# Designing a nanobody against a stage 0 sporulation protein A homolog

The target was a bacterial homolog of stage 0 sporulation protein A, possibly a single domain of the full protein. The site lay toward its C-terminal end, where hydrophobic side chains and charged residues, many of them lysines, were spread over loops, a strand and helices.

Target sequence: MPKKKIMVIDDNKEFLEELQEMLNLTGYDTVVFSDGTSALKMVSKIKPDVILLDLKLGKKSGFHVASELKRFRKTANIPIIGMTGFYVEKEHAKRMNTVGVKTFLIKPFDSSEAIAKIKAVLKKKK

Starting nanobody (VHH): EVQLVESGGGVVQPGGSLRLSCVASRIDVSDNVMAWYRQTPGNQRDWLATIDFRDETIYADSVKGRFTVSRDNAKNTVYLQMNSLRPEDTALYYCRDKSGNYWGQGTLVTVSS

Computed backbone of the complex, before any changes:
């Protein structure tokens, strides 16, 4: 079967490199973006099976990126896993639901936890 | 300061069951993301299970189907129900508040014949 494609959007380049390496070693095809604008331009070409989205993307909110993804028919059904810091709790969960981000990982997260979340999201997609 | 106190560890035969408890103070388990980890000698702590404030759960492959995480908000307690225990489940088990990055002291589980 073709590898599942993961798109990761996070403005921390070191984190992106570490996460990409881990996910690739796990058997995924991982594409990373350090900003939401570049990711939004490329998402329809890349056609990822799941997007891991940092909710704090430098000056632009990751919630805005999620909202844009949900506006377009070609990208609206791509499941989004939010990535958030541990200082962000119920308030962000409400905002995540508003833009269609139903699940999340709290940074720092273990690689096995990220893999388990990705598997769960991909299973529900069918 | 936040305190997490694990209990319920002990010695059990393979195939047996145990329920671990994690009683929290100065945080509400209902408002936080809580997780269980375990550690064997000479190794790093391994993530086992997470329960978020919506009661959504997720498990590591090594324990999925055998372990269940839950919580009782009235007792401010998180549980780990461990069934079909194996010798490789022998470890020190930790409760963690991932939202605030707090750890308990651990409770020892020994699975041996």
């Amino acid at each position: 079967m073709p590898k599942k494609k993961i798109m990761v959007i996070d403005d921390n380049k070191e984190f992106l490199e570490e996460l990409q390496e881990m996910l690739n070693l796990t058997g995924y095809d991982t594409v990373v973006f350090s900003d939401g604008t570049s990711a939004l331009k490329m998402v329809s070409k890349i056609k990822p099976d799941v997007i891991l989205l940092d909710l704090k993307l430098g000056k632009k909110s990751g919630f805005h990126v999620a909202s844009e993804l949900k506006r377009f028919r070609k990208t609206a059904n791509i499941p989004i896993i939010g990535m958030t810091g541990f200082y962000v709790e119920k308030e962000h969960a409400k905002r995540m639901n508003t833009v269609g981000v139903k699940t999340f990982l709290i940074k720092p997260f273990d690689s096995s936890e990220a893999i388990a979340k990705i598997k769960a999201v991909l299973k529900k997609k069918k | 300061e936040v305190q997490l106190v694990e209990s319920g560890g002990g010695v059990v035969q393979p195939g047996g069951s145990l329920r671990l408890s994690c009683v929290a103070s100065r945080i509400d388990v209902s408002d936080n993301v809580m997780a269980w980890y375990r550690q064997t000698p000479g190794n790093q702590r391994d993530w086992l299970a997470t329960i978020d404030f919506r009661d959504e759960t997720i498990y590591a492959d090594s324990v999925k189907g055998r372990f269940t995480v839950s919580r009782d908000n009235a007792k401010n307690t998180v549980y780990l129900q461990m069934n079909s225990l194996r010798p490789e489940d022998t470890a020190l088990y930790y409760c963690r508040d991932k939202s605030g990055n707090y750890w308990g002291q651990g409770t020892l589980v020994t699975v041996s014949s």

Residues are numbered sequentially along each chain, not by an antibody scheme. All structures and binding outcomes here are predictions, with no affinity measurements behind them.

In the starting model, the binder's Val33 lay against target Phe104 and Ile106, while its framework Trp47 rested on Asp110, Ser112, Glu113 and Ala116. Binder Asp31, Asp61 and Lys98 formed salt bridges with target Lys90, Lys119 and Glu113, respectively. Each trial altered the best design so far, called the reference, and was compared with it.

## Trial 1: Ser99→Ile

With Ser99→Ile in CDR3, the binder came out behind in the prediction. The serine had only grazed target Phe86, Tyr87 and Ile106. Those hydrophobic neighbours might seem to invite isoleucine, but the variant could not be placed reliably on the target. Its branched side chain may have needed more room than was available. The starting design remained the reference.

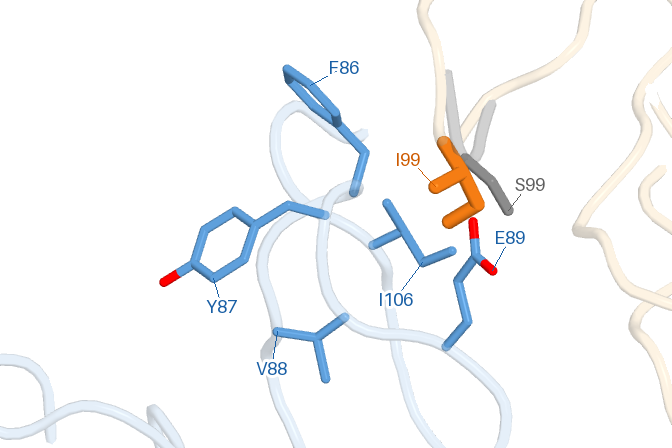
Ser99→Ile laid onto the earlier pose near target Phe86, Tyr87 and Ile106, with the old side chain gray, the new one orange and target residues blue. These views use one predicted model apiece and draw its polar contacts as dashes; a bond that most other predictions lack is treated as absent in the text.

## Trial 2: Asp31→Asn/Phe53→Leu/Gly100→Arg

Predicted affinity increased with Asp31→Asn/Phe53→Leu/Gly100→Arg, one substitution in each CDR. Position 31 gave up its salt bridge to target Lys90, leaving only light contact with Tyr87, Val88 and Lys90. Position 53 shifted its packing from Ala93 and Phe104 to Val88, Glu89 and Lys90. Where Gly100 had skimmed Phe86, arginine lay against Tyr87 and hydrogen-bonded to it. Binder Glu56 also gained a salt bridge to target Lys124.

No single substitution could be credited, since they arrived together. All three were carried forward.

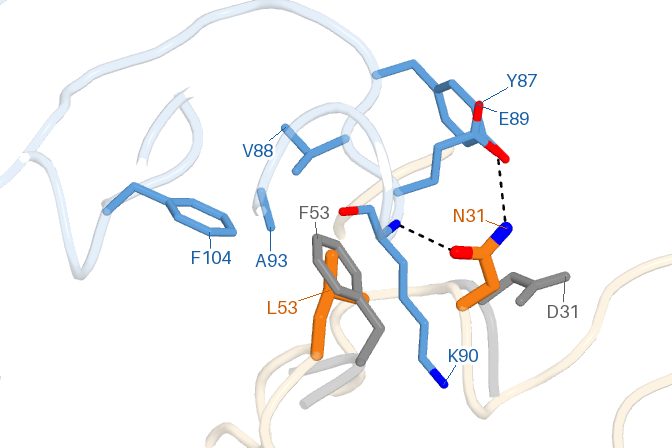
Phe53→Leu and Asp31→Asn with target Tyr87, Val88, Glu89, Lys90, Ala93 and Phe104.

## Trial 3: Asn32→Ser

The CDR1 substitution Asn32→Ser was superior by the score and entered the reference. Asparagine had brushed target Tyr87, and serine made no persistent contact, but binder Arg100 gained a salt bridge to target Glu89. The benefit was therefore probably indirect: a smaller residue may have let the binder's loops settle against the target.

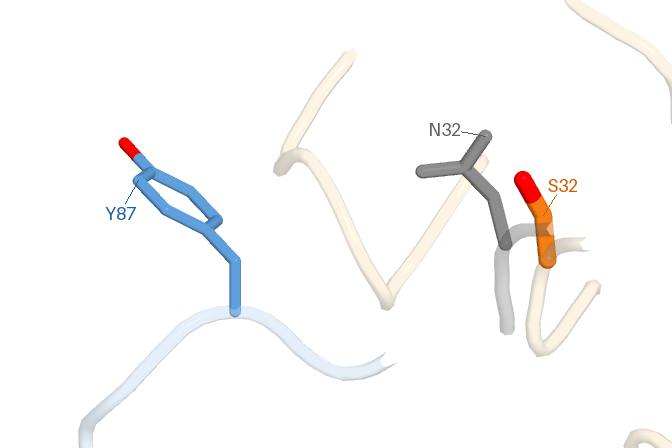
Asn32→Ser beside target Tyr87.

## Trial 4: Asn31→Glu

Asn31→Glu lowered predicted affinity. In the current reference, the binder's asparagine packed against target Glu89 and hydrogen-bonded both to that residue and to the backbone of Lys90. Glutamate merely rested against Lys90. Binder Arg100 lost its salt bridge to Glu89, although framework Tyr37 gained a hydrogen bond to target Asp110. A longer, negatively charged side chain probably fitted poorly beside the acidic Glu89, and Asn31 was kept.

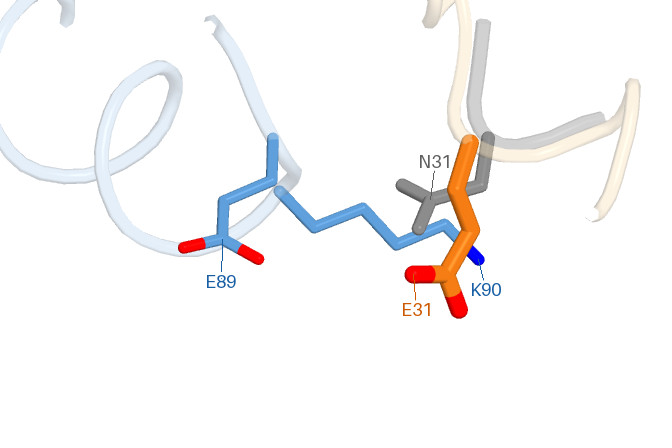
Asn31→Glu with target Glu89 and Lys90.

## Trial 5: Ser99→Thr

Ser99→Thr fell far behind in the prediction. Serine by now hydrogen-bonded to the backbone of target Val88, whereas threonine made only glancing contact with Phe86. Binder Asn31 also lost its hold on Glu89 and Lys90, and a Tyr37 hydrogen bond to target Asp110 did not compensate.

Threonine keeps the hydroxyl and adds just a methyl group. Like isoleucine, however, it branches close to the backbone, which suggested that crowding had disturbed the neighbouring contacts. The reference was unchanged.

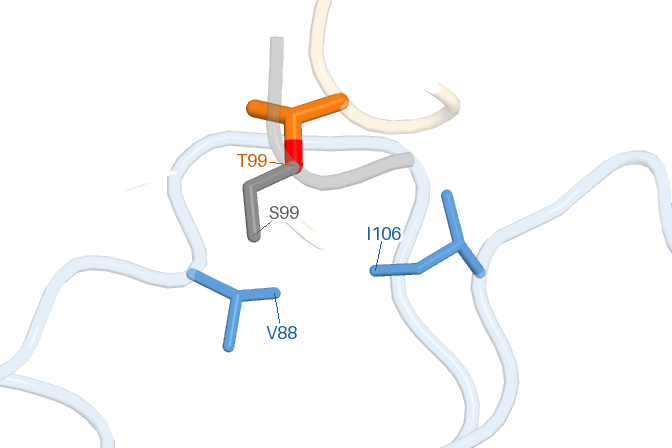
Ser99→Thr with target Val88 and Ile106.

## Trial 6: Arg54→Lys/Glu56→Gln/Ser99→Asn

The combination Arg54→Lys/Glu56→Gln/Ser99→Asn was markedly inferior by the score and was discarded. In the reference, binder Arg54 and Ser99 hydrogen-bonded to the target backbone at Lys102 and Val88, respectively, and Glu56 paired with Lys124. The variant yielded no dependable bound structure. Neutralizing Glu56 or enlarging residue 99 could each have been costly, but the three effects could not be separated.

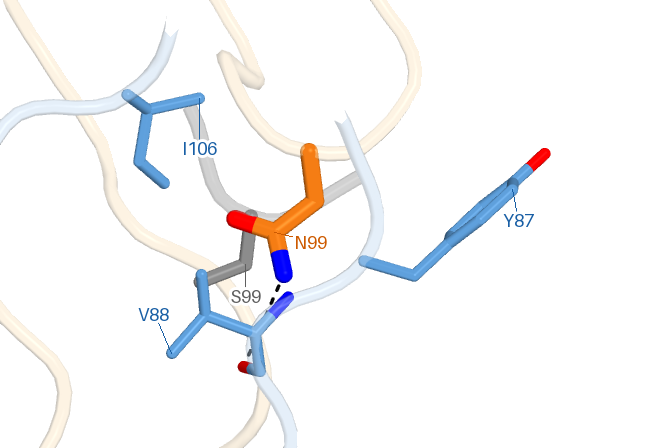
Ser99→Asn with target Tyr87, Val88 and Ile106.

## Trial 7: Arg54→Phe

Arg54→Phe in CDR2 came out ahead in the prediction and became the reference. Arginine's hydrogen bond to the backbone of target Lys102 gave way to ring packing against Ala93. Two explanations were possible: the new hydrophobic contact helped, or the binder benefited from shedding a long, positive side chain near a lysine-rich surface.

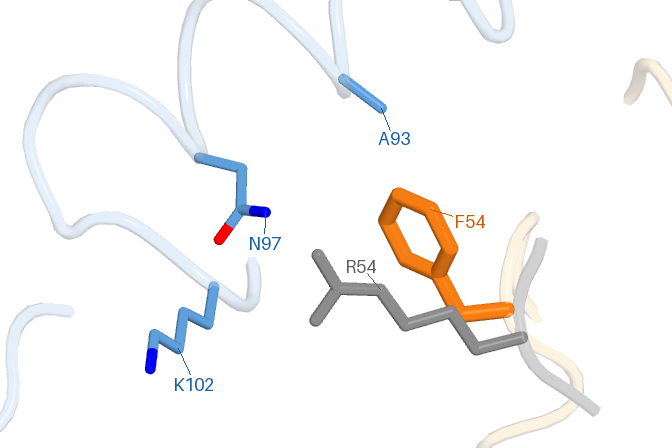
Arg54→Phe with target Ala93, Asn97 and Lys102.

## Trial 8: Phe54→Ile

Predicted affinity was essentially unchanged by Phe54→Ile. The ring's contact with target Ala93 disappeared, and isoleucine found no lasting partner, so that packing appeared to contribute little. Phe54 stayed in the reference.

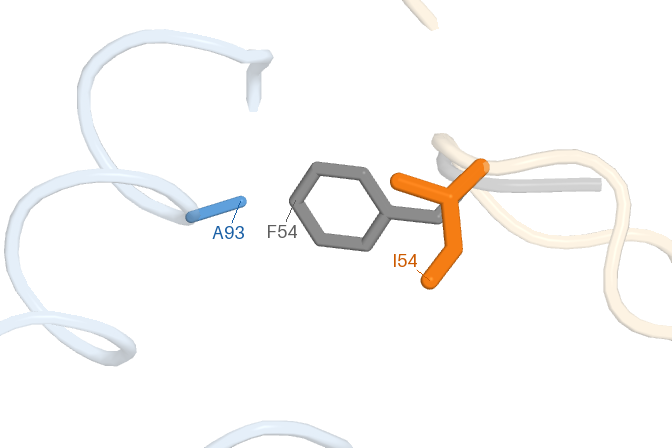
Phe54→Ile beside target Ala93.

## Trial 9: Phe54→Asp

Phe54→Asp finished about level in the prediction. Aspartate likewise lost the contact with target Ala93 and made no stable replacement, while binder Asp52 gained a salt bridge to target Lys117. Since aromatic, aliphatic and acidic residues fared alike, the gain in trial 7 probably owed more to removing arginine than to adding phenylalanine. Phe54 was retained.

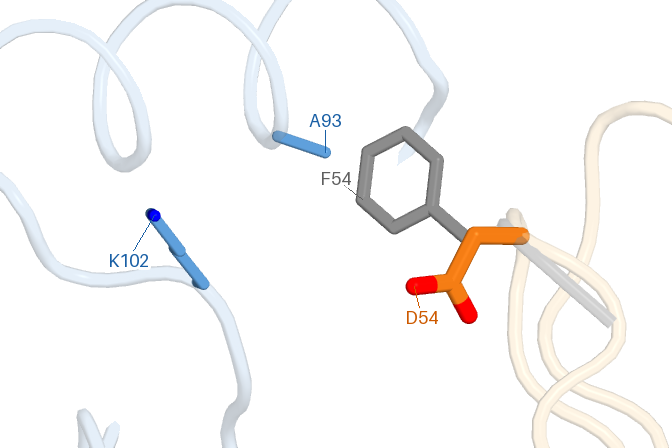
Phe54→Asp with target Ala93 and Lys102.

## Trial 10: Ser99→Gly

Ser99→Gly made little difference to the score. The hydrogen bond to the backbone of target Val88 was lost, leaving faint contacts with Tyr87 and Ile106, and binder Arg100 lost its packing and salt bridge with Glu89. The contacts alone did not explain this tolerance. Set beside the larger residues tried here, it suggested that small size mattered more than the hydroxyl. Ser99 was kept.

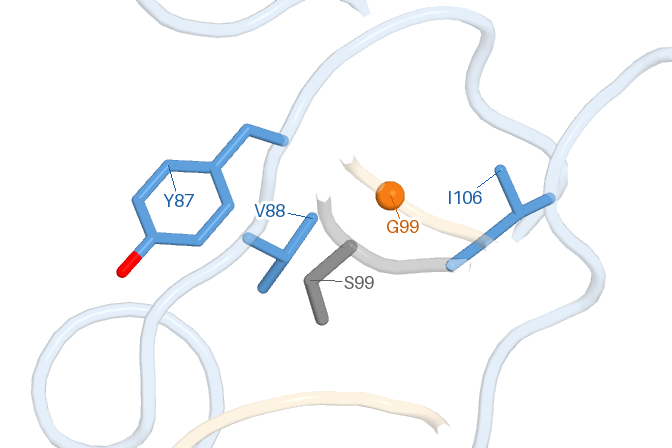
Ser99→Gly with target Tyr87, Val88 and Ile106.

## Trial 11: Leu53→Phe

Leu53→Phe, which restored the original CDR2 residue, raised predicted affinity. Leucine had packed against target Val88, Glu89 and Lys90. Phenylalanine kept all three and also reached Ala93 and Phe104, although binder Arg100 stopped packing against Glu89. The broad ring apparently spanned a patch that leucine only partly covered.

This variant became the reference. It also showed that a substitution adopted in a group can be worth undoing once its surroundings have changed.

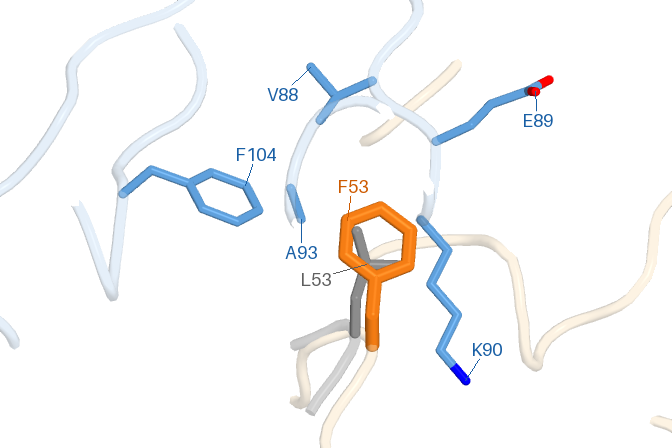
Leu53→Phe with target Val88, Glu89, Lys90, Ala93 and Phe104.

## Trial 12: Asn31→Arg

Predicted affinity decreased sharply with Asn31→Arg. Arginine formed a salt bridge with target Glu89, but gave up asparagine's packing on that residue and its hydrogen bond to the Lys90 backbone. A complementary charge apparently could not replace the close fit of a short amide, so Asn31 remained.

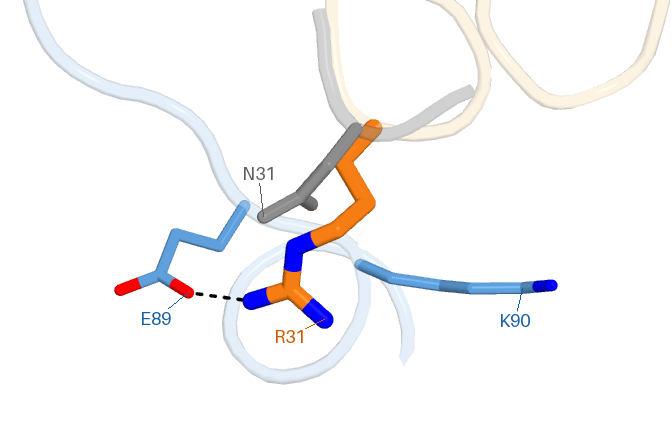
Asn31→Arg with target Glu89 and Lys90.

## Trial 13: Ile58→Tyr

Ile58→Tyr in CDR2 was inferior by the score. Isoleucine had packed against target Ala116 and Lys117. Tyrosine packed against Lys117 and Ala120 and hydrogen-bonded to Thr103 and Lys117, but the Ala116 contact vanished, as did the hydrogen bond from binder Thr50 to target Glu113. The larger ring may have won its new contacts by disturbing a better fit along this helix. The reference kept Ile58.

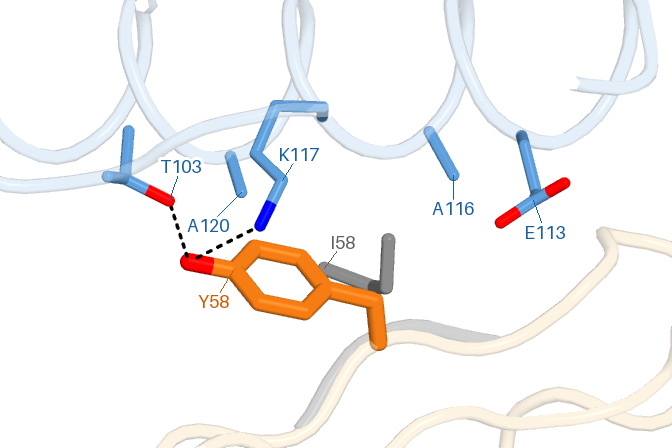
Ile58→Tyr with target Thr103, Glu113, Ala116, Lys117 and Ala120.

## Trial 14: Asn101→Ile

The CDR3 substitution Asn101→Ile came out far behind in the prediction and was not adopted. Asparagine had rested against target Phe86, but with isoleucine the binding arrangement became uncertain. The contacts offered no explanation, though a branched residue may have been incompatible with the shape of the binder's loop.

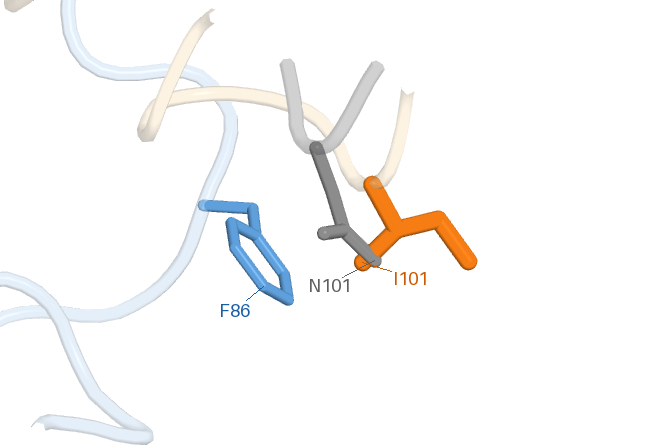
Asn101→Ile laid onto the earlier pose beside target Phe86.

## Trial 15: Asn31→Lys

With Asn31→Lys, predicted affinity decreased. Asparagine's packing on target Glu89 and its hydrogen bond to the Lys90 backbone were replaced by marginal contacts with Val88, Glu89 and Lys90. Glutamate, arginine and lysine had all lost that backbone bond, which pointed to excess length as a shared problem, whatever the sign of the charge. Asn31 again stayed.

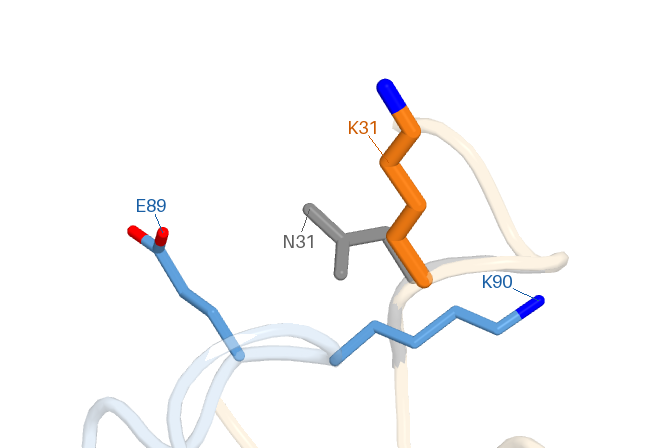
Asn31→Lys with target Glu89 and Lys90.

## Trial 16: Phe53→His

Phe53→His trailed the reference in the prediction. Histidine retained the packing against target Val88, Glu89, Lys90, Ala93 and Phe104 and added a hydrogen bond to the Val88 backbone, while binder Phe54 gained contact with target Lys94. The contacts thus did not account for the decline. Burying a more polar ring may have cost more than the hydrogen bond returned. Phe53 was retained.

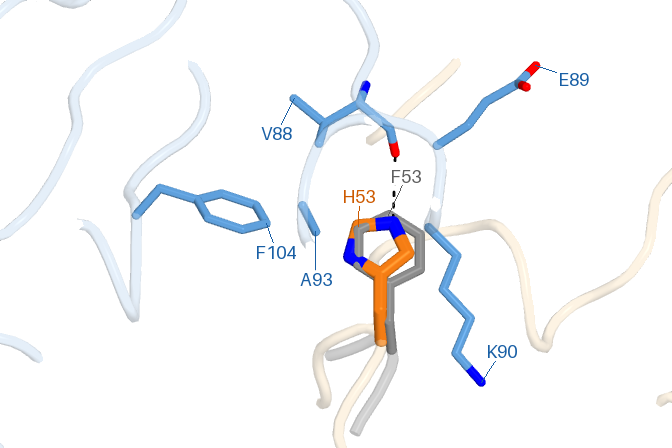
Phe53→His with target Val88, Glu89, Lys90, Ala93 and Phe104.

## The final design

The best design was the reference from trial 11, carrying Asp31→Asn/Asn32→Ser/Arg54→Phe/Gly100→Arg relative to the start. It came out far ahead of the starting nanobody in the prediction, and its interface was modelled with confidence.

Final sequence: EVQLVESGGGVVQPGGSLRLSCVASRIDVSNSVMAWYRQTPGNQRDWLATIDFFDETIYADSVKGRFTVSRDNAKNTVYLQMNSLRPEDTALYYCRDKSRNYWGQGTLVTVSS

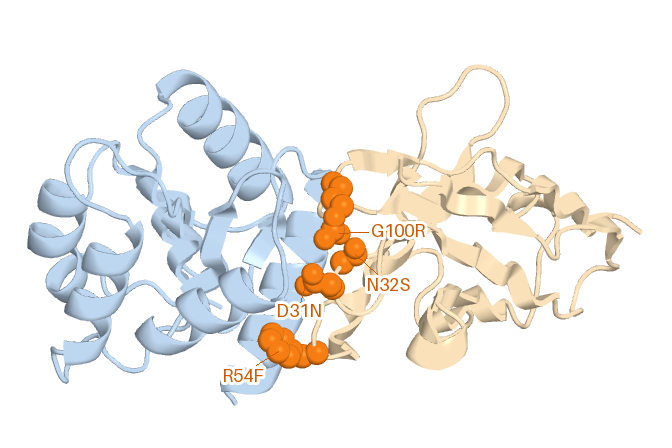
The whole final complex, with the target pale blue, the binder pale orange and side chains that differ from the start as orange spheres.

## What the target wants from a binder

Along the target's stretch from Phe86 to Lys90, the predictions favored a close fit. Binder position 31 did best with a short, neutral amide reaching the Lys90 backbone, and position 99 with a very small residue, serine or glycine. Arg100 paired with target Glu89, Asn101 rested on Phe86, and serine was preferred to asparagine at position 32. Position 53 called for a broad, nonpolar ring extending from Val88 to Phe104, whereas position 54 accepted phenylalanine, isoleucine or aspartate.

Elsewhere, binder Val33, Trp47 and Ile58 supplied hydrophobic packing, Thr50 and Lys98 engaged target Glu113, and Glu56 and Asp61 paired with Lys124 and Lys119. Of these, only Ile58 was tested alone, so the importance of the others was inferred from the modelled structure.

The predictions disfavored long, charged residues at 31, anything larger than serine at 99, leucine or histidine at 53, arginine at 54, tyrosine at 58 and isoleucine at 101. An added hydrogen bond or salt bridge was no assurance of higher predicted affinity when it came at the expense of size, shape or hydrophobic fit.